Interviewer: The target is the Gag protein of Ceratopteris richardii.

Target sequence: MANTDGMSQIMSDKMEKTNPHAWRLRMTNFLMGKGYWKYIEGENENAPQLPERNQTTNELRAYEEWNQGAQKVMYWLFVSIQDSMIRHIQDAETPKEAWNSMKLQLKNELHTLEKKGMSTSD

Starting binder: ESLIEFLRRQLEEILELAKGDSRAVKWLMRFIIKRYKRYFSPEEFREIMKRVKKKTPFSFDDDFLEEVIDEVLRS

Here is the predicted structure of the unmutated complex.
Amino acid sequence: MANTDGMSQIMSDKMEKTNPHAWRLRMTNFLMGKGYWKYIEGENENAPQLPERNQTTNELRAYEEWNQGAQKVMYWLFVSIQDSMIRHIQDAETPKEAWNSMKLQLKNELHTLEKKGMSTSD
Amino acid sequence: ESLIEFLRRQLEEILELAKGDSRAVKWLMRFIIKRYKRYFSPEEFREIMKRVKKKTPFSFDDDFLEEVIDEVLRS
Repeated sequence: MANTDGMSQIMSDKMEKTNPHAWRLRMTNFLMGKGYWKYIEGENENAPQLPERNQTTNELRAYEEWNQGAQKVMYWLFVSIQDSMIRHIQDAETPKEAWNSMKLQLKNELHTLEKKGMSTSD
Repeated sequence: ESLIEFLRRQLEEILELAKGDSRAVKWLMRFIIKRYKRYFSPEEFREIMKRVKKKTPFSFDDDFLEEVIDEVLRS
């Protein structure tokens, strides 16, 4: 319950294709309120470097901390969107990549639906 | 501390975050495994997942784990 109050709102008001601006506003406010907006725009946009060998303790801690925060943001993004859009972010390697891909795909799907004339019932 | 322990803790967190939603669990596992795959061989990943399953007090579908590992390691 404690870490799900805003999550419950996000899950119950999943993004709809008709108003991507509402999704962006809700998710922006949610991530800012949690202190995680920095994974979208800020100091945590990229994972810290971690060499393949001879890692220092500080490098390992920074890498783990980044990944722990990033996976929370990725989870929140996953539950905030409709299932039909999940495949467009499954290759994202950072929360920023997922965020930007979602914005682009929502815009493209609205445009594509209007252009295709919706002649299929399949 | 080691990368094995980091991966184990993150996989346990995924199960706590998304419990009851197998699609979210699978999706998050892909994200995490992609980030660690260059540090482990496929055999090492399978061994790590066996240890996580043994240490975690819940049932976990072996076919699900194998699907995720195979999907990520093909890339």

Designer: All structures and binding outcomes here come from computer models, and none is measured.

Interviewer: The first variant is Ala18Ser + Trp27Asp + Lys34Arg. On the target, Ala18 touches Tyr75, Trp27 covers Met74, Phe78, Ile89 and Gln90, and Lys34 pairs with Asp91. What happens?

Designer: It is predicted to bind far worse. Ser18 keeps its contact, Arg34 loses the salt bridge, and Asp27 reaches only target Phe78. A charge on that greasy patch is the likeliest cause, though the changes come together.

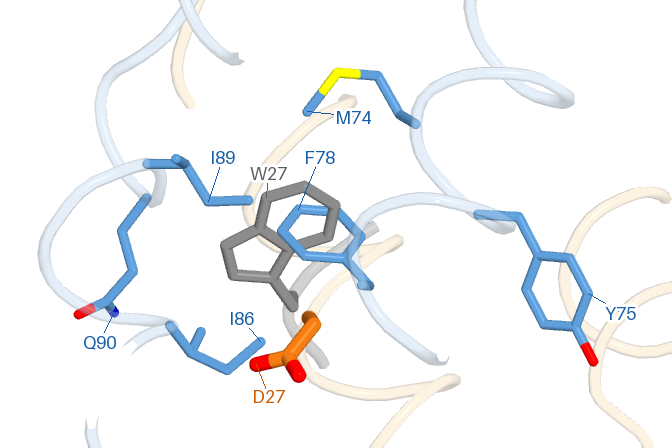
Trp27Asp near target Met74, Phe78 and Ile89, with the old side chain gray, the new one orange and target residues blue. Dashes in these pictures mark polar contacts in a single prediction; the description keeps to bonds found in a majority of the models.

Interviewer: What about Tyr39Phe? The tyrosine lies against target Leu50 and Glu52 and hydrogen-bonds to the Leu50 backbone.

Designer: Predicted affinity holds level, so the starting design remains the parent sequence. Phe39 keeps the packing without the hydrogen bond, suggesting the hydroxyl adds little.

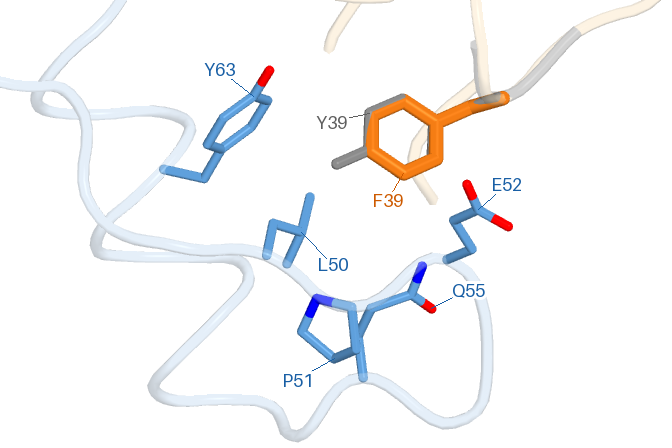
Tyr39Phe beside target Leu50 and Glu52.

Interviewer: Leu28, in the binder's second helix, rests on target Met74 and Tyr75. How does Leu28Trp fare?

Designer: It scores below the parent sequence. Trp28 keeps both contacts and adds target Gln71, while binder Arg38 loses its packing against target Glu52. The bulky ring may disturb how the helix sits.

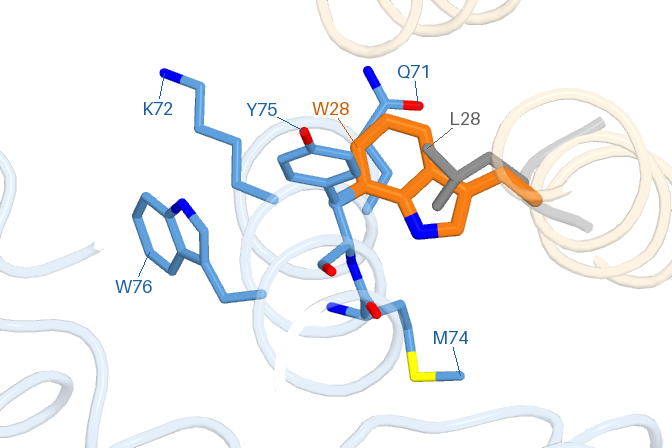
Leu28Trp with target Gln71, Met74 and Tyr75.

Interviewer: Next is Glu13Asp + Leu17Glu + Arg38Tyr. Glu13 bonds to target Gln71 and Lys72, Leu17 contacts Lys72 and Tyr75, and Arg38 forms a salt bridge with Glu52.

Designer: That gives a predicted loss. Glu17 takes over the salt bridge to target Lys72, but the shorter Asp13 only grazes Gln71, and Tyr38 finds no lasting partner. The new pairing apparently fails to cover those losses.

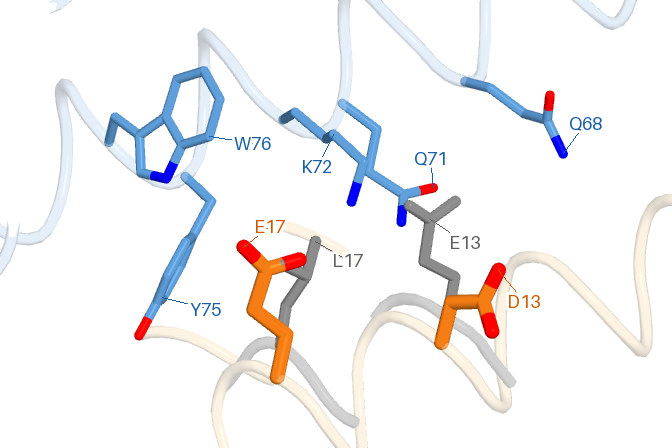
Leu17Glu and Glu13Asp near target Gln71, Lys72 and Tyr75.

Interviewer: And Trp27Leu, replacing the ring that spans target Met74, Phe78, Ile89 and Gln90?

Designer: Predicted affinity increases, and this becomes the parent sequence. Leu27 sits on target Met74 and Ile89. Binder Asp21 now reaches target Phe78, and binder Arg30 bonds to Asp91 and the Gln90 backbone. Leucine keeps the site hydrophobic, unlike aspartate, and its smaller size probably lets neighbors settle in.

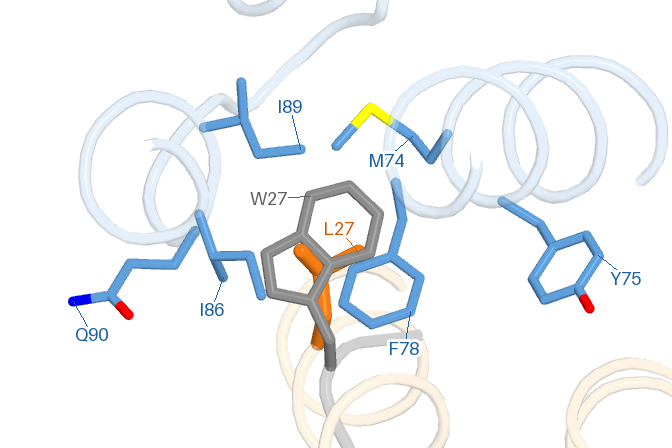
Trp27Leu among target Met74, Phe78 and Ile89.

Interviewer: Then comes Glu13Gln + Tyr39Phe. Glu13 hydrogen-bonds to target Gln71, while Tyr39 contacts Leu50, Glu52 and Tyr63.

Designer: The prediction hardly moves, and the parent sequence stays. Gln13 keeps the hydrogen bond and Phe39 keeps the packing, so neither the charge nor the hydroxyl seems essential.

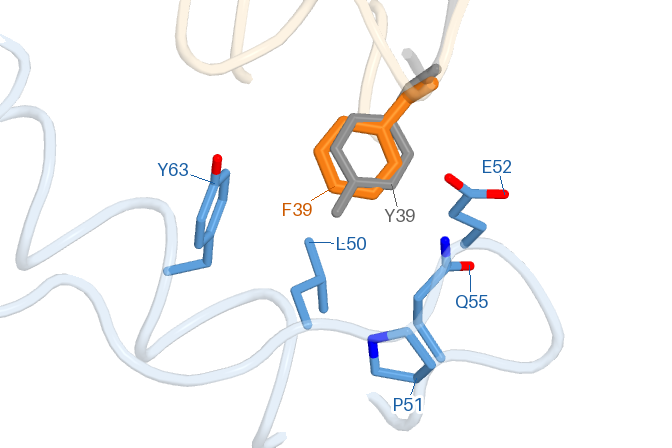
Tyr39Phe near target Leu50, Glu52 and Tyr63.

Interviewer: What does Arg35Tyr do? The arginine touches target Trp66 and hydrogen-bonds with Tyr63, Asn67 and the Glu93 backbone.

Designer: It brings a large predicted loss. Tyr35 lies against target Ala47 and Tyr63 with none of those hydrogen bonds. A rigid ring probably cannot fit the polar groups that the flexible arginine reaches.

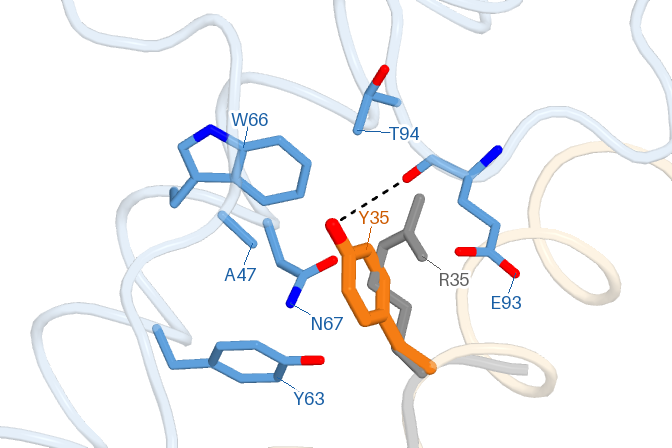
Arg35Tyr with target Tyr63, Trp66, Asn67 and Glu93.

Interviewer: Ala24 sits against target Tyr75 and Phe78. Is there any effect from Ala24Val?

Designer: It scores about level with the parent sequence and is not kept. Val24 trades target Phe78 for Val79 while staying on Tyr75, which looks like an even exchange.

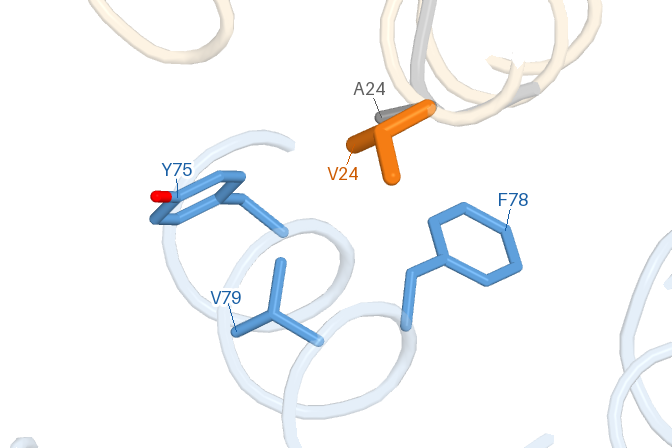
Ala24Val beside target Tyr75, Phe78 and Val79.

Interviewer: How about Gln10Lys + Arg35Asn? Gln10, in the first helix, contacts target Asn67 and Gln68, and Arg35 links Tyr63, Trp66, Asn67 and Glu93.

Designer: The pair is predicted to bind worse. Lys10 shifts to target Glu64, and Asn35 holds only the bonds with Tyr63 and Glu93. Both let go of Asn67, which may matter, but their effects cannot be separated here.

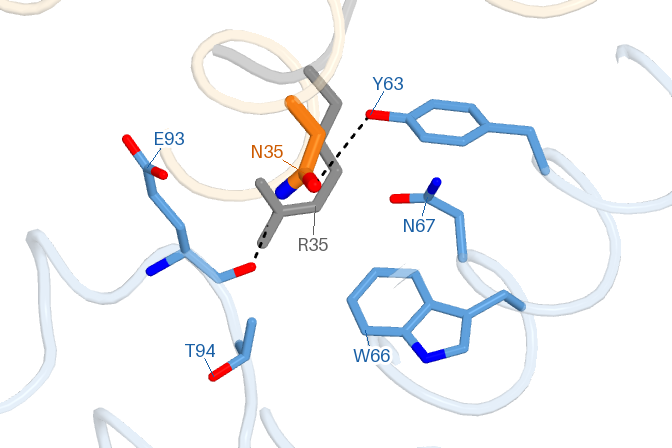
Arg35Asn near target Tyr63, Asn67 and Glu93.

Interviewer: Consider Leu3Phe + Arg23Leu. Leu3 nestles against target Leu50 and Leu60, and Arg23 touches Phe78 and pairs with Asp83.

Designer: Predicted affinity decreases. Phe3 makes no stable contact, and Leu23 only brushes target Asp83 and Ile86. Losing either the hydrophobic packing or the salt bridge could explain it.

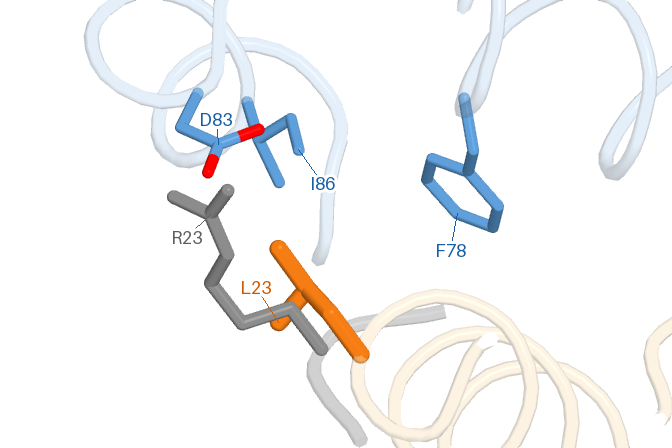
Arg23Leu near target Phe78, Asp83 and Ile86.

Interviewer: Now Leu17Ala + Asp21Glu + Lys34Ile. On the target, Leu17 contacts Tyr75, the loop residue Asp21 touches Phe78, and Lys34 forms a salt bridge with Asp91.

Designer: This variant scores below the parent sequence. Ala17 scarcely reaches target Tyr75, Glu21 leaves Phe78, and Ile34 rests on Asp91 and Glu93 with no charge to offer. Any of these could contribute.

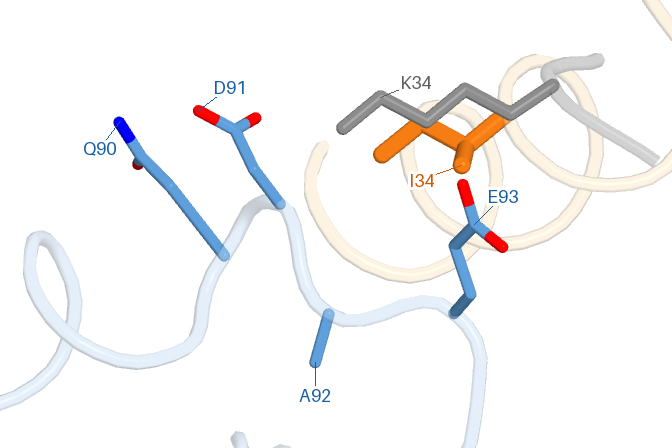
Lys34Ile beside target Asp91 and Glu93.

Interviewer: What of Phe6Ala + Gln10Asn? Phe6 lies across target Leu60 and Glu64, and Gln10 meets Asn67 and Gln68.

Designer: It is a predicted gain, and the new parent sequence. Ala6 touches only target Glu64, while Asn10 hydrogen-bonds with Glu64, Asn67 and Gln71. Shorter side chains may let the first helix fit this polar stretch more snugly, though neither change is isolated.

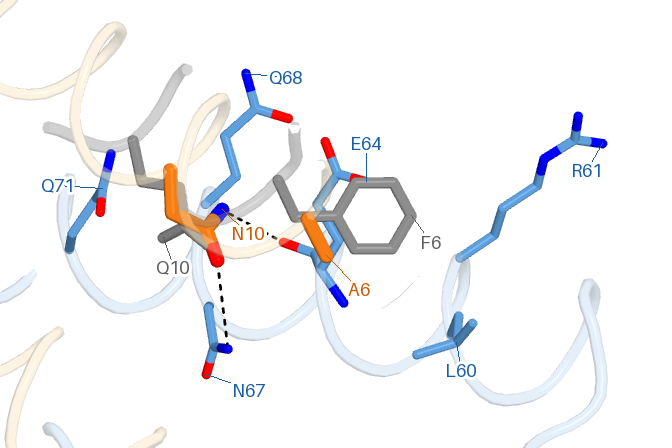
Gln10Asn and Phe6Ala along target Leu60, Glu64, Asn67 and Gln71.

Interviewer: Next, Ser2Asn + Arg30Tyr + Phe31Lys. Ser2 grazes target Leu60, Arg30 bonds to Gln90 and Asp91, and Phe31 sits among Trp66, Ala70, Gln71, Met74, Glu93 and Thr94.

Designer: Predicted binding is essentially unchanged, so the parent sequence stands. Asn2 stays marginal and Tyr30 disengages, but Lys31 hydrogen-bonds to the backbone of target Ile89, Gln90 and Ala92. Those bonds may offset the lost ring packing and salt bridge.

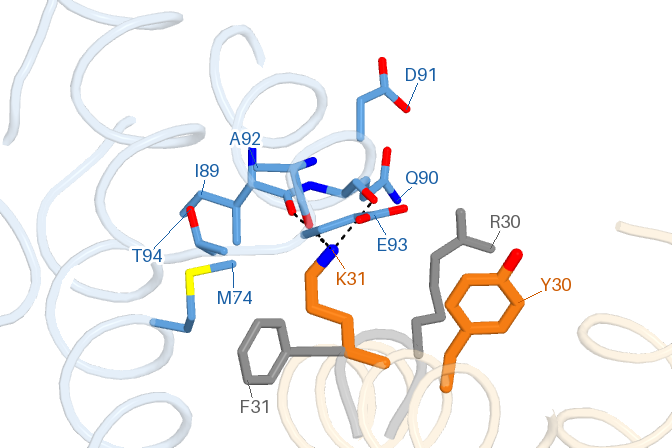
Phe31Lys and Arg30Tyr near target Met74, Ile89, Gln90, Asp91 and Ala92.

Interviewer: And Glu1Met + Ser2Thr + Ile14Ala? Glu1 has no lasting contact, while Ser2 and Ile14 only skim target Leu60 and Gln71, respectively.

Designer: This is predicted to bind better and is carried forward. Met1 settles on target Leu60 and Glu64, and Thr2 and Ala14 remain peripheral. Adding a hydrophobic contact while removing a negative charge near Glu64 is a plausible reason, but the credit belongs to the set.

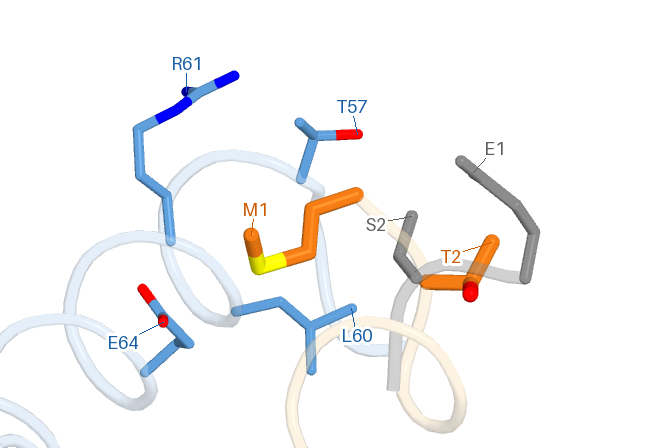
Glu1Met and Ser2Thr near target Leu60 and Glu64, with the old binder laid onto the new pose.

Interviewer: Then Leu3Ile + Arg35Asn + Tyr39His. Leu3 touches target Leu60, Arg35 now contacts Tyr63 and Asn67, and Tyr39 meets Leu50 and Glu52.

Designer: There is no clear predicted gain or loss, and the parent sequence stays. Ile3 keeps target Leu60, Asn35 bonds with Tyr63 and Glu93, and His39 bonds with Leu50 and Tyr63. In this company, at least, a smaller polar residue seems able to replace Arg35.

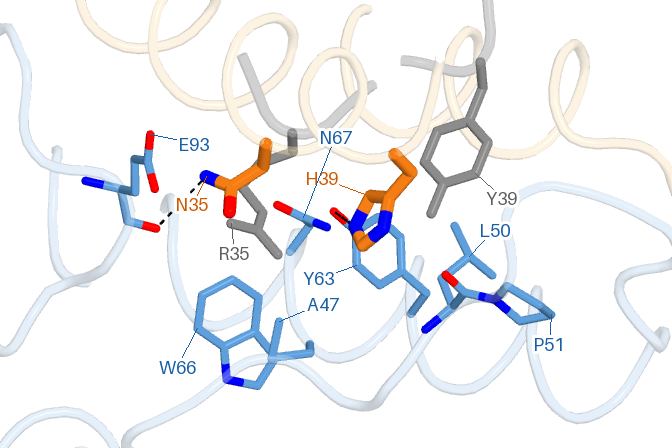
Arg35Asn and Tyr39His around target Leu50, Tyr63 and Glu93.

Interviewer: How does Ala6Leu + Arg9Met + Arg38Tyr turn out? Ala6 touches target Glu64, Arg9 contacts Glu64 and Gln68, and Arg38 pairs with Glu52.

Designer: Predicted affinity drops. Leu6 adds packing on target Leu60 and Tyr63, but Met9 and Tyr38 hardly reach their partners, and binder Asn10 loses its bonds to Glu64. Removing positive charges beside target glutamates probably hurts, as may the bulk at position 6.

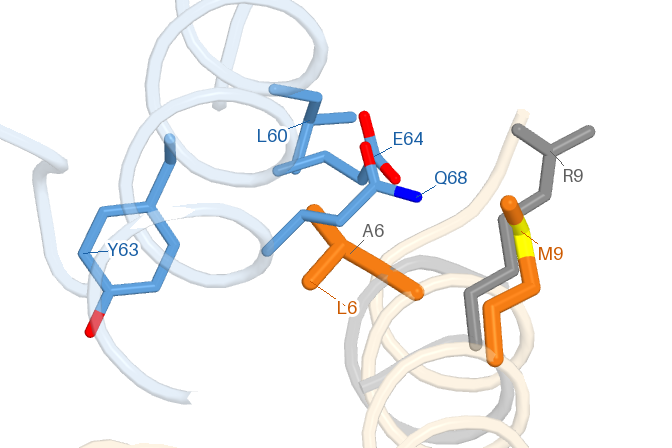
Ala6Leu and Arg9Met near target Leu60, Tyr63, Glu64 and Gln68.

Interviewer: What about Ala6Val + Leu28Lys? Ala6 rests on target Glu64, and Leu28 on Gln71, Met74 and Tyr75.

Designer: It scores far below the parent sequence. Val6 adds target Leu60, but binder Met1 and Arg9 come off Glu64. Lys28 bonds to the target's Gln71 backbone and stays on Tyr75, yet leaves Met74. I suspect the charge in a hydrophobic site, though valine may share the blame.

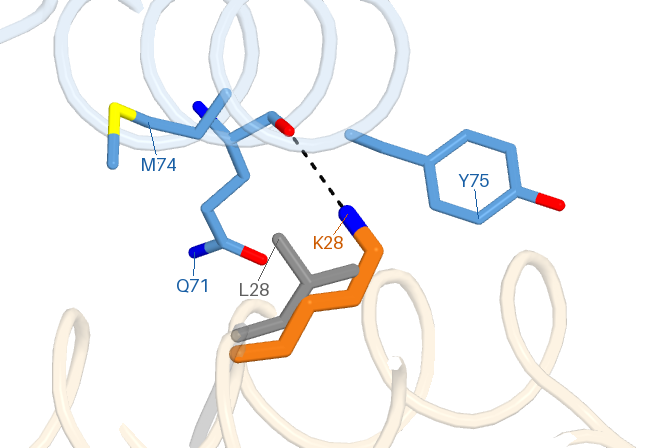
Leu28Lys with target Gln71, Met74 and Tyr75.

Interviewer: And Ala24Phe + Phe31Tyr? Ala24 contacts target Tyr75 and Phe78, while Phe31 touches Trp66, Ala70, Gln71, Met74 and Glu93.

Designer: Predicted affinity stays about the same, and the pair is not kept. Phe24 adds target Val79, and Tyr31 leaves Trp66 but hydrogen-bonds to the Glu93 backbone. Small losses elsewhere may cancel these additions.

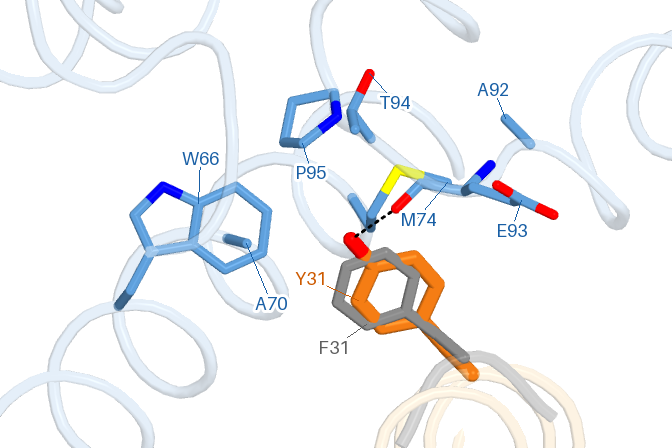
Phe31Tyr among target Trp66, Ala70, Met74 and Glu93.

Interviewer: Which design comes out best overall?

Designer: The one carrying Glu1Met + Ser2Thr + Phe6Ala + Gln10Asn + Ile14Ala + Trp27Leu. It is predicted to bind far better than the start, with a confidently modeled interface.

Final binder: MTLIEALRRNLEEALELAKGDSRAVKLLMRFIIKRYKRYFSPEEFREIMKRVKKKTPFSFDDDFLEEVIDEVLRS

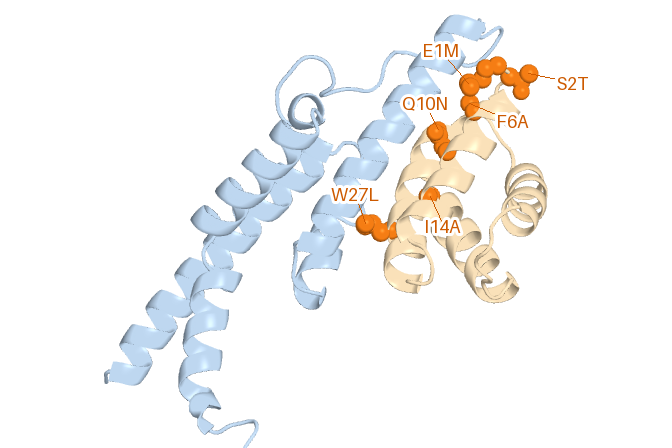
The final complex, with the target pale blue, the binder pale orange and side chains that differ from the start as orange spheres.

Interviewer: So what does this target want from a binder?

Designer: The predictions favor moderate hydrophobic side chains over target Met74, Tyr75, Phe78 and Ile89. Leucine at binder positions 27 and 28 scores above tryptophan, and variants with a charge at either do much worse. Binder position 35 seems to need a hydrogen-bonding side chain near target Tyr63, with arginine the safest and tyrosine one to avoid.

On the first helix, they favor alanine at 6 together with asparagine at 10, facing target Glu64, Asn67 and Gln71. Met1 and Leu3 cover target Leu60, and Leu17 covers Tyr75. Variants that remove binder Arg23, Lys34 or Arg38, which face target Asp83, Asp91 and Glu52, score lower, although always with other changes present. Binder positions 24, 31 and 39 look more tolerant, and extra contacts there bring no predicted gain.